The target is a type II toxin-antitoxin system HicA family toxin from a Poribacteria bacterium.

Target sequence: MNQRDTFLDKARRNPNGLQFRAFEQLLHQCGWTQRRQRGSHRAWYSPSGYRLIVQPNRSMAKGYQVRQFLKQYNQEKADEEE

Starting binder sequence: SEEEEQEAKEAALAARMSPANRRVFLAAIRTLKSRGLEDEAKDAYMLALTLVEDGDDGAFARMIRNYVDTVLQ

Backbone model:
Amino acid sequence: MNQRDTFLDKARRNPNGLQFRAFEQLLHQCGWTQRRQRGSHRAWYSPSGYRLIVQPNRSMAKGYQVRQFLKQYNQEKADEEE
Amino acid sequence: SEEEEQEAKEAALAARMSPANRRVFLAAIRTLKSRGLEDEAKDAYMLALTLVEDGDDGAFARMIRNYVDTVLQ
């Protein structure tokens, strides 16, 4: 199991328990690109152009933003399989 | 106050939107705030700002509605 799949499993099991840097590393390993930053807010773009705004809560990712990522990631993977 | 400053930012951004996207944006903000989800409303504002700056009026409504739906799950 590669590192991306390990981070995905961690995010799926506990979206509220992911460190912010781990979340951004997961985004990067899934082919997402950060293109804008305004203060603590960072705009990440999926391979298909979906936009996700992320920012830390202290050192942690916000759980609902992790869930937003997972929903879009799963959708894009399903689209690729068709 | 911080609340008044945020409301001013929201109004200013809404003025830059098409009428249809403005309605979607303001409804999203109202919904999130009525649920006490002020931080999530700020995040919706930042998403809307990114979409406006990218000039992507066609995807605006879908992305804003999807964001709200995910928050409220």

Every structure and outcome here is a computed prediction, unverified by measurement.

Problem: If the R62S+Y67F variant of the starting binder were made, would it lose grip on the target?

Solution: No, its predicted grip tightens greatly. On binder helix 4, F67 keeps the packing against target Y64 and Q68 but gives up tyrosine's hydrogen bond to Y64, so the ring seems to matter more than the hydroxyl. S62 drops a glancing contact with target Y50 and removes positive charge near a basic surface. Either mutation could be responsible, and both enter the template, the best design so far.

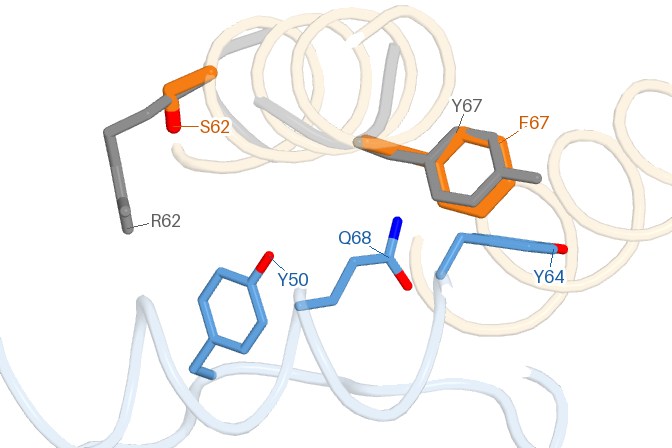
R62S+Y67F beside target Y50, Y64 and Q68, with old side chains gray, new ones orange and target residues blue. In every panel, a dashed line is a polar contact in that particular model; some don't hold up in repeat predictions, and the text doesn't count them.

Problem: If L49D+E53D were made, would you call the result a stronger or weaker binder?

Solution: Much weaker, as modelled. On binder helix 3, D49 trades packing against target R38 for a salt bridge, while the shorter D53 reaches R38 but no longer R36. Binder D43, M46 and T50 also lose contacts. Charge may be a poor substitute for leucine's nonpolar surface.

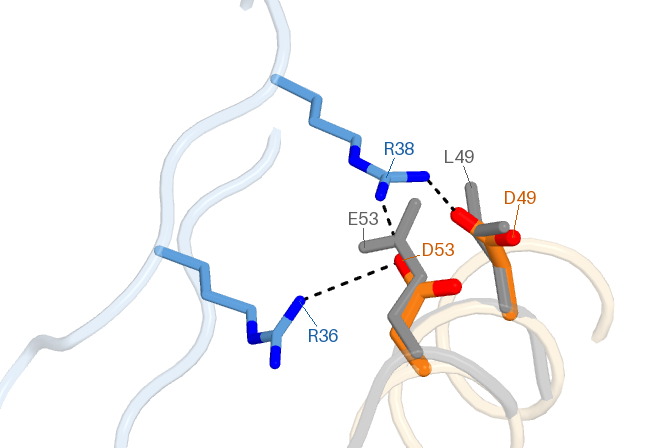
L49D+E53D with target R36 and R38.

Problem: Is E53L+D54E better, worse, or the same as the template for binding?

Solution: Far worse, by prediction. Binder E53 and D54 form salt bridges across target R36, R38 and R51. After mutation the binder sits differently, with L53 finding no steady partner and E54 meeting target G39, S40 and H41. The original acids probably help orient the helix.

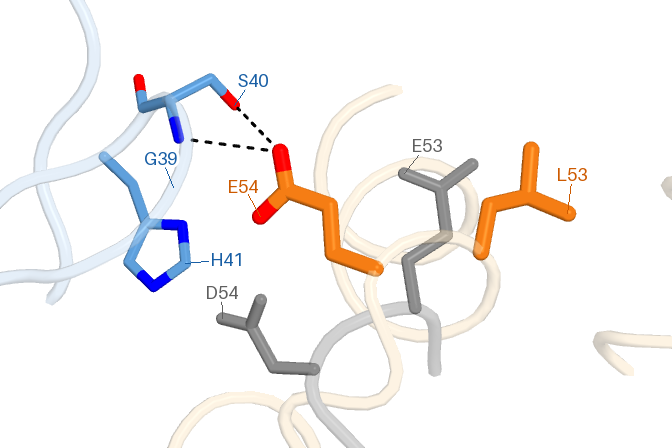
E53L+D54E near target G39, S40 and H41, with the old binder laid onto the new pose.

Problem: How does E53M+T70V affect recognition of the target?

Solution: Predicted recognition suffers badly. Methionine cannot replace binder E53's salt bridges, and valine removes the hydroxyl of T70, which lies against target R67 and Q68. The variant cannot be placed reliably, so its new contacts are unknown.

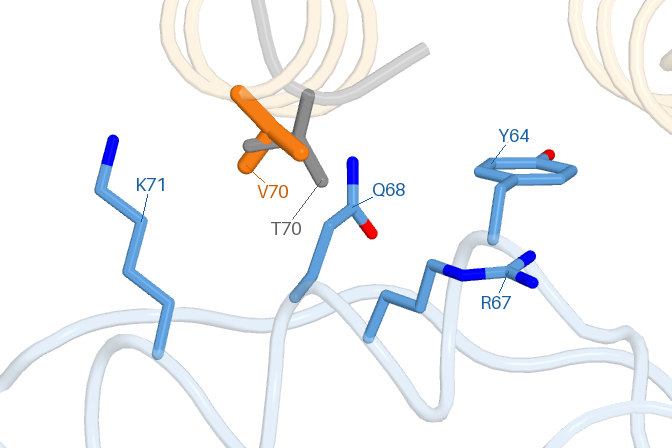
T70V with target Y64, R67, Q68 and K71.

Problem: Is K42I+D54E a poorer binder than the template?

Solution: Yes, it is predicted to be poorer. Binder E54 keeps aspartate's salt bridges to target R36 and R51 and its hydrogen bond to Y45. Binder I42 grazes target H41, where lysine makes no steady contact, and binder M46 slips off target I53. These small shifts do not clearly explain the loss.

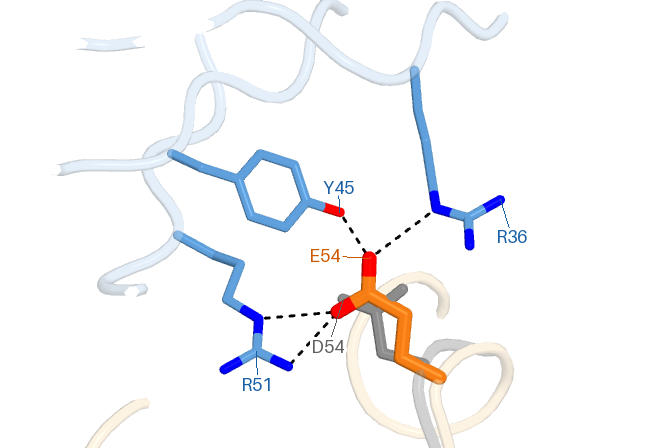
D54E with target R36, Y45 and R51.

Problem: Does K42E+A44L improve binding, or is it a liability?

Solution: It improves predicted binding. On binder helix 3, E42 gains packing against target H41, and an acid plausibly suits this basic surface better than lysine. Binder position 44 has no steady target contact before or after, so any contribution is probably indirect. Both mutations join the template.

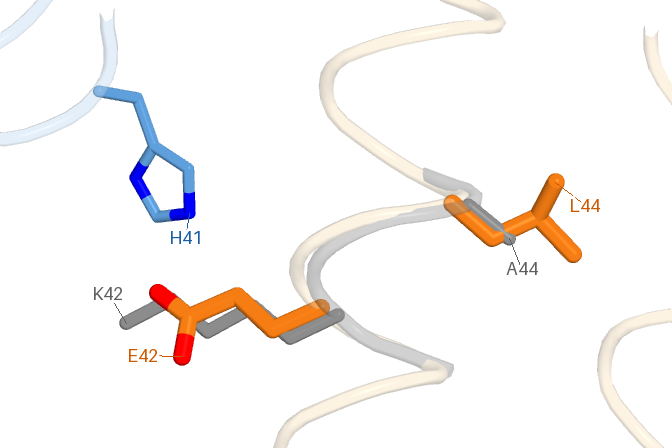
K42E+A44L with target H41.

Problem: Would D56N+N66L loosen the binder's grip?

Solution: Yes, sharply, in the model. Binder D56, in a loop, forms a salt bridge with target R51, and binder N66 hydrogen-bonds to target Y50 and K71. This step removes the former's charge and the latter's amide, either of which may explain why no convincing complex emerges.

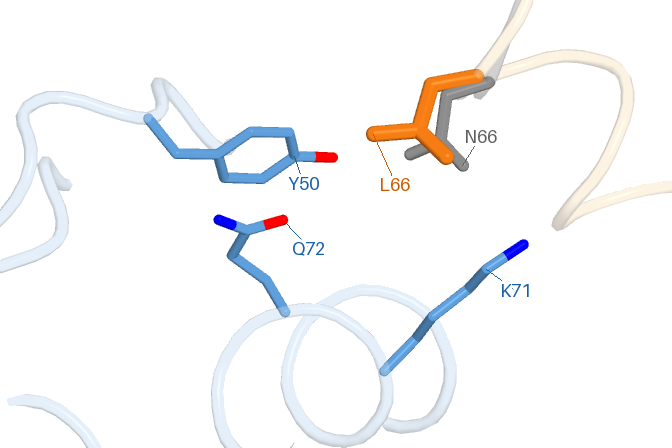
N66L with target Y50, K71 and Q72.

Problem: Would you call E53R+F67R a stronger or weaker binder?

Solution: Much weaker, by prediction. One arginine replaces the acid facing target R36 and R38, and the other replaces the ring against target Y64 and Q68. Repulsion and lost packing are likely causes, though there is no dependable arrangement to inspect.

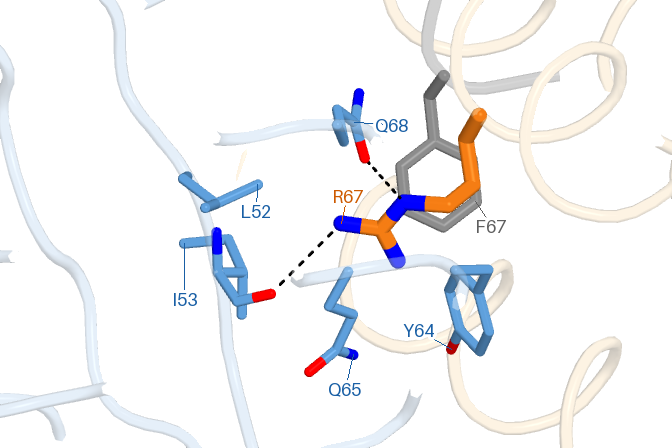
F67R with target I53, Y64, Q65 and Q68.

Problem: Does M46K+N66S bind better, worse, or the same as the template?

Solution: Far worse, as computed. Binder M46 nestles against target R38, H41 and I53, where lysine would bring positive charge close to an arginine. Serine may also be too short for binder N66's hydrogen bonds. With the variant's placement uncertain, both explanations remain guesses.

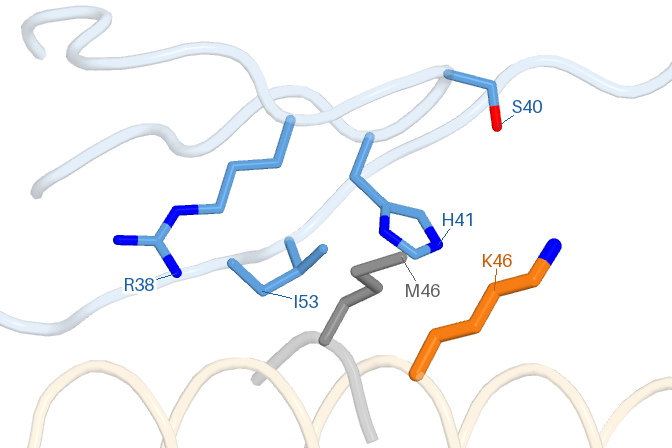
M46K with target R38, S40, H41 and I53.

Problem: What does L51N+D56N do to recognition?

Solution: Predicted recognition suffers. Binder L51 and D56 both rest against target R51, with D56 also pairing with its charge. Now N51 only brushes that arginine and N56 disengages, suggesting that it favors both nonpolar cover and a nearby acid. The larger loss with D56N+N66L hints that N66L does harm of its own.

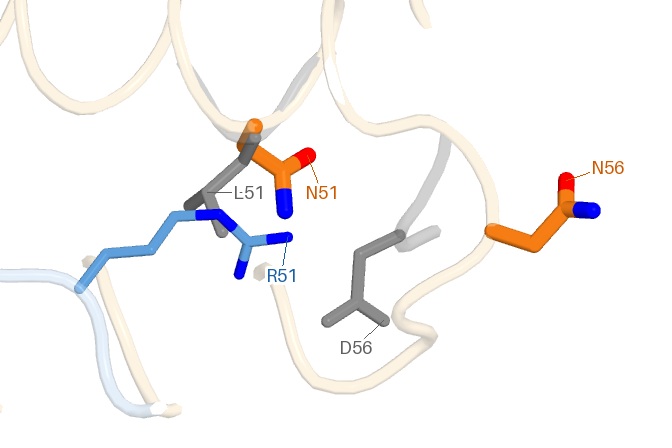
L51N+D56N with target R51.

Problem: Is M63Q+T70I a poorer binder than the template?

Solution: No, it is predicted to be better. On binder helix 4, Q63 stays against target Y50 and exchanges methionine's packing on R51 for a hydrogen bond to its backbone. The larger I70 keeps contact with target R67 and Q68, reaches K71, and restores a backbone hydrogen bond to R67 that T70 makes in earlier designs. Either could help, and both join the template.

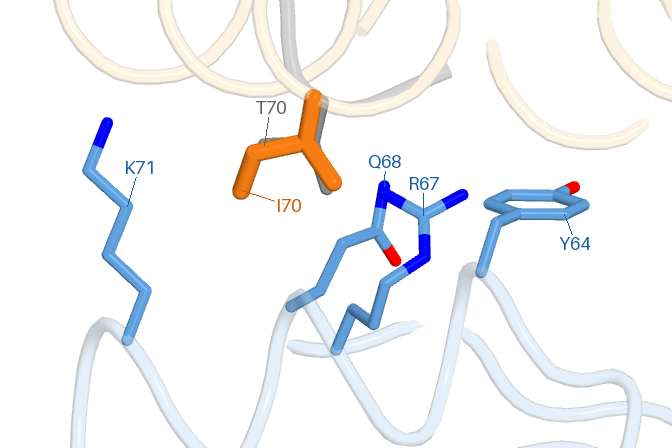
T70I with target Y64, R67, Q68 and K71.

Problem: Does L47I+L49I improve binding, or is it a liability?

Solution: It is a severe predicted liability. Binder L47 lies against target R51 and I53, and binder L49 against target R38. Isoleucine is similarly nonpolar but branches nearer the backbone, which may spoil the fit or strain helix 3. No reliable complex is available to settle which.

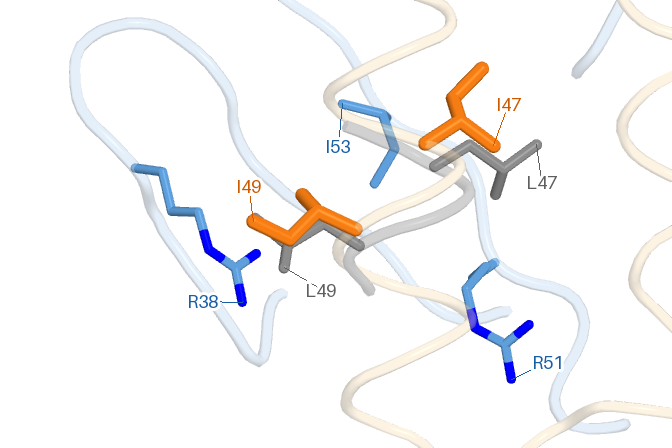
L47I+L49I with target R38, R51 and I53.

Problem: If E42K+F67Y were made, would the binder lose grip?

Solution: Yes, its modelled grip loosens. This step restores two starting residues: binder K42 loses glutamate's contact with target H41, while Y67 regains the hydrogen bond to target Y64. An added hydrogen bond thus guarantees no net gain, although neither reversal is isolated.

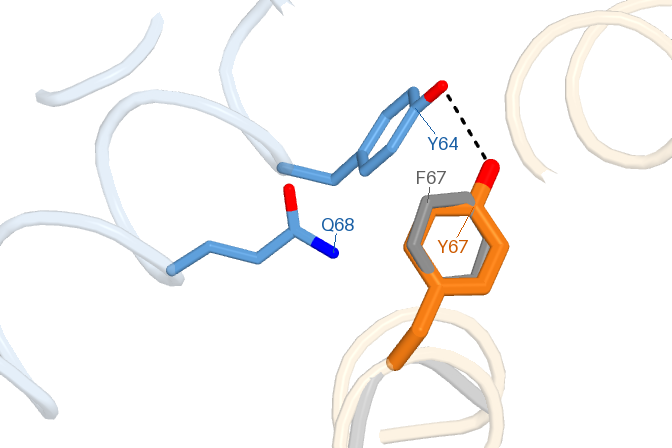
F67Y with target Y64 and Q68.

Problem: Would Q63R+F67L make a stronger or weaker binder?

Solution: Much weaker, in the model. Binder R63 keeps glutamine's contacts and adds a hydrogen bond to target Y50, but brings like charge close to target R51. Binder L67 touches target Y64 without reaching Q68, and binder E40, D43 and M46 lose contacts. Repulsion and reduced packing may both contribute.

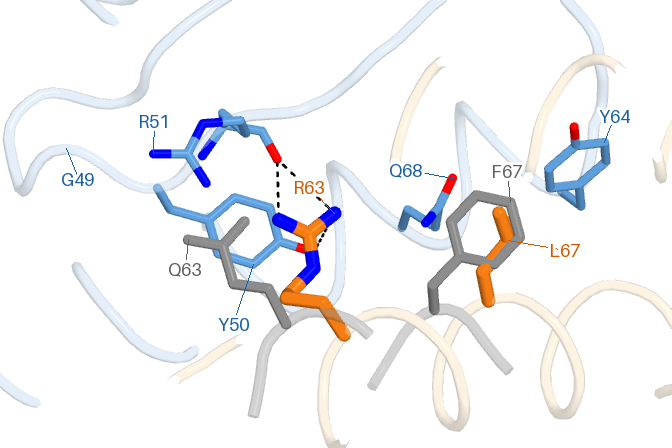
Q63R+F67L with target Y50, R51, Y64 and Q68.

Problem: Is E40R+L49Y better, worse, or the same for binding?

Solution: Far worse, by prediction. Binder R40 still lies against target Y64, and Y49 adds a hydrogen bond to its packing on target R38. However, binder E53 loses its salt bridges to target R36 and R38. The bulky ring may disturb that network, and the added positive charge may also hurt.

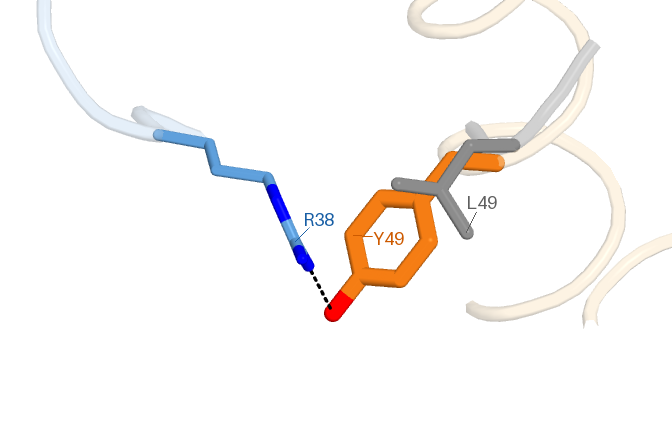
L49Y with target R38.

Problem: How does D43E+L49M change recognition?

Solution: Computed recognition suffers greatly. Binder D43 hydrogen-bonds to target H41, Y64 and Q65 and forms a salt bridge with K62, whereas the longer E43 manages only faint contacts. Binder M49 retains leucine's packing on target R38, so suspicion falls mainly on D43E.

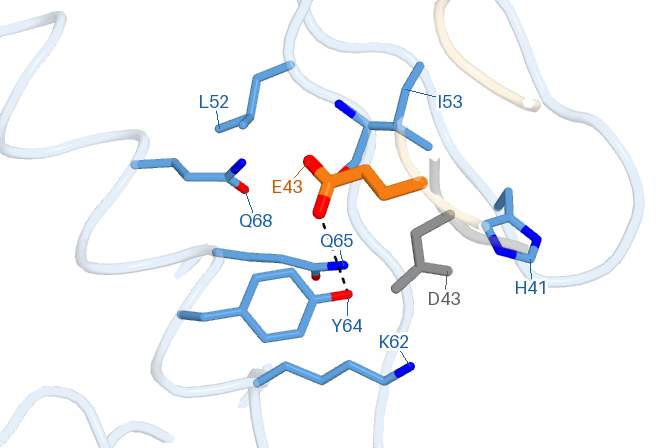
D43E with target H41, K62, Y64 and Q65.

Problem: Is T50S+Q63N a poorer binder than the template?

Solution: Yes, it is expected to be far poorer. Binder S50 replaces threonine's packing against target R51 with hydrogen bonds. Binder N63, apparently too short, loses hold of target Y50 and the R51 backbone. Binder E42, D43 and M46 also shed contacts, suggesting a wider loosening.

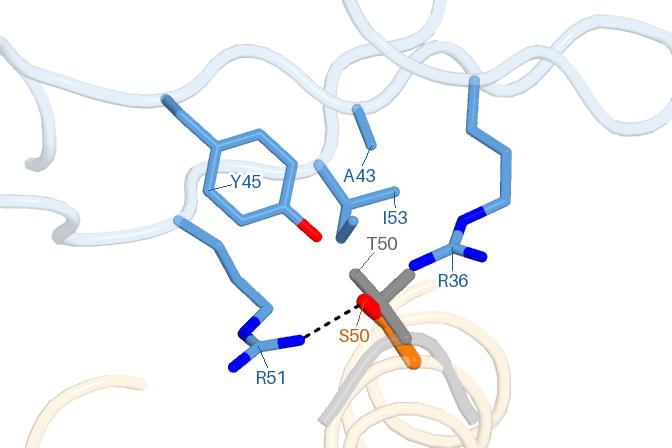
T50S with target R36, Y45, R51 and I53.

Problem: Does E40Q+E53D improve binding, or is it a liability?

Solution: Neither; predicted binding is about the same, and the template stays. Binder Q40 preserves packing against target Y64, while D53 keeps the salt bridge to target R38 and loses the one to R36. This tolerance points to L49D as the likelier trouble in L49D+E53D, although the templates differ.

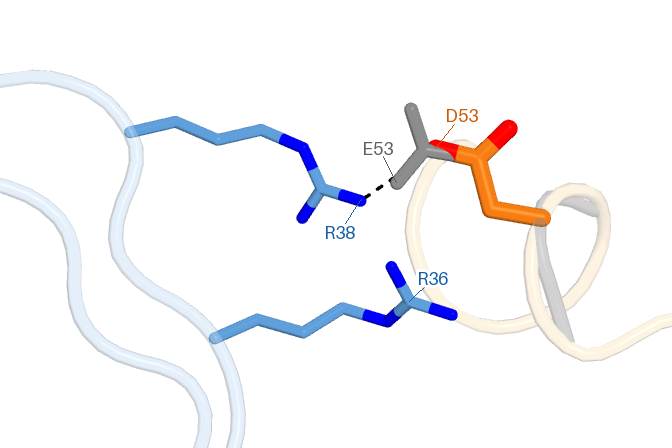
E53D with target R36 and R38.

The best design carries K42E+A44L+R62S+M63Q+Y67F+T70I and is predicted to bind far better than the start, with a confidently modelled interface.

Final sequence: SEEEEQEAKEAALAARMSPANRRVFLAAIRTLKSRGLEDEAEDLYMLALTLVEDGDDGAFASQIRNFVDIVLQ

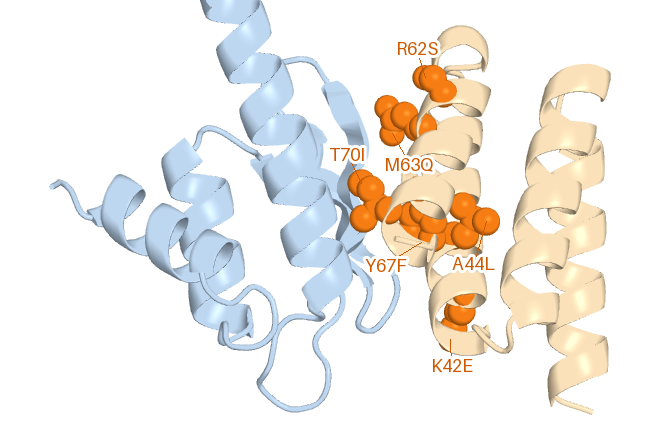
The final complex, with the target pale blue, the binder pale orange and side chains that differ from the start as orange spheres.

The predictions favor an acidic binder helix 3 with closely fitted nonpolar side chains, though paired mutations leave individual preferences as inferences. Position 43 suits a short aspartate among target H41, K62, Y64 and Q65. An acid at 53, with aspartates at 54 and loop position 56, complements target R36, R38 and R51, while binder E42 meets target H41. Binder M46, L47, L49, T50 and L51 supply the packing around target R38, R51 and I53.

On binder helix 4, the predictions favor glutamine at 63 to reach the target's R51 backbone, asparagine at 66 for target Y50 and K71, phenylalanine at 67 against target Y64 and Q68, and isoleucine at 70 along target R67, Q68 and K71. They disfavor adding positive charge at the interface, removing the acids that face the target's arginines, and reshaping well-fitted side chains, even when the replacement looks conservative.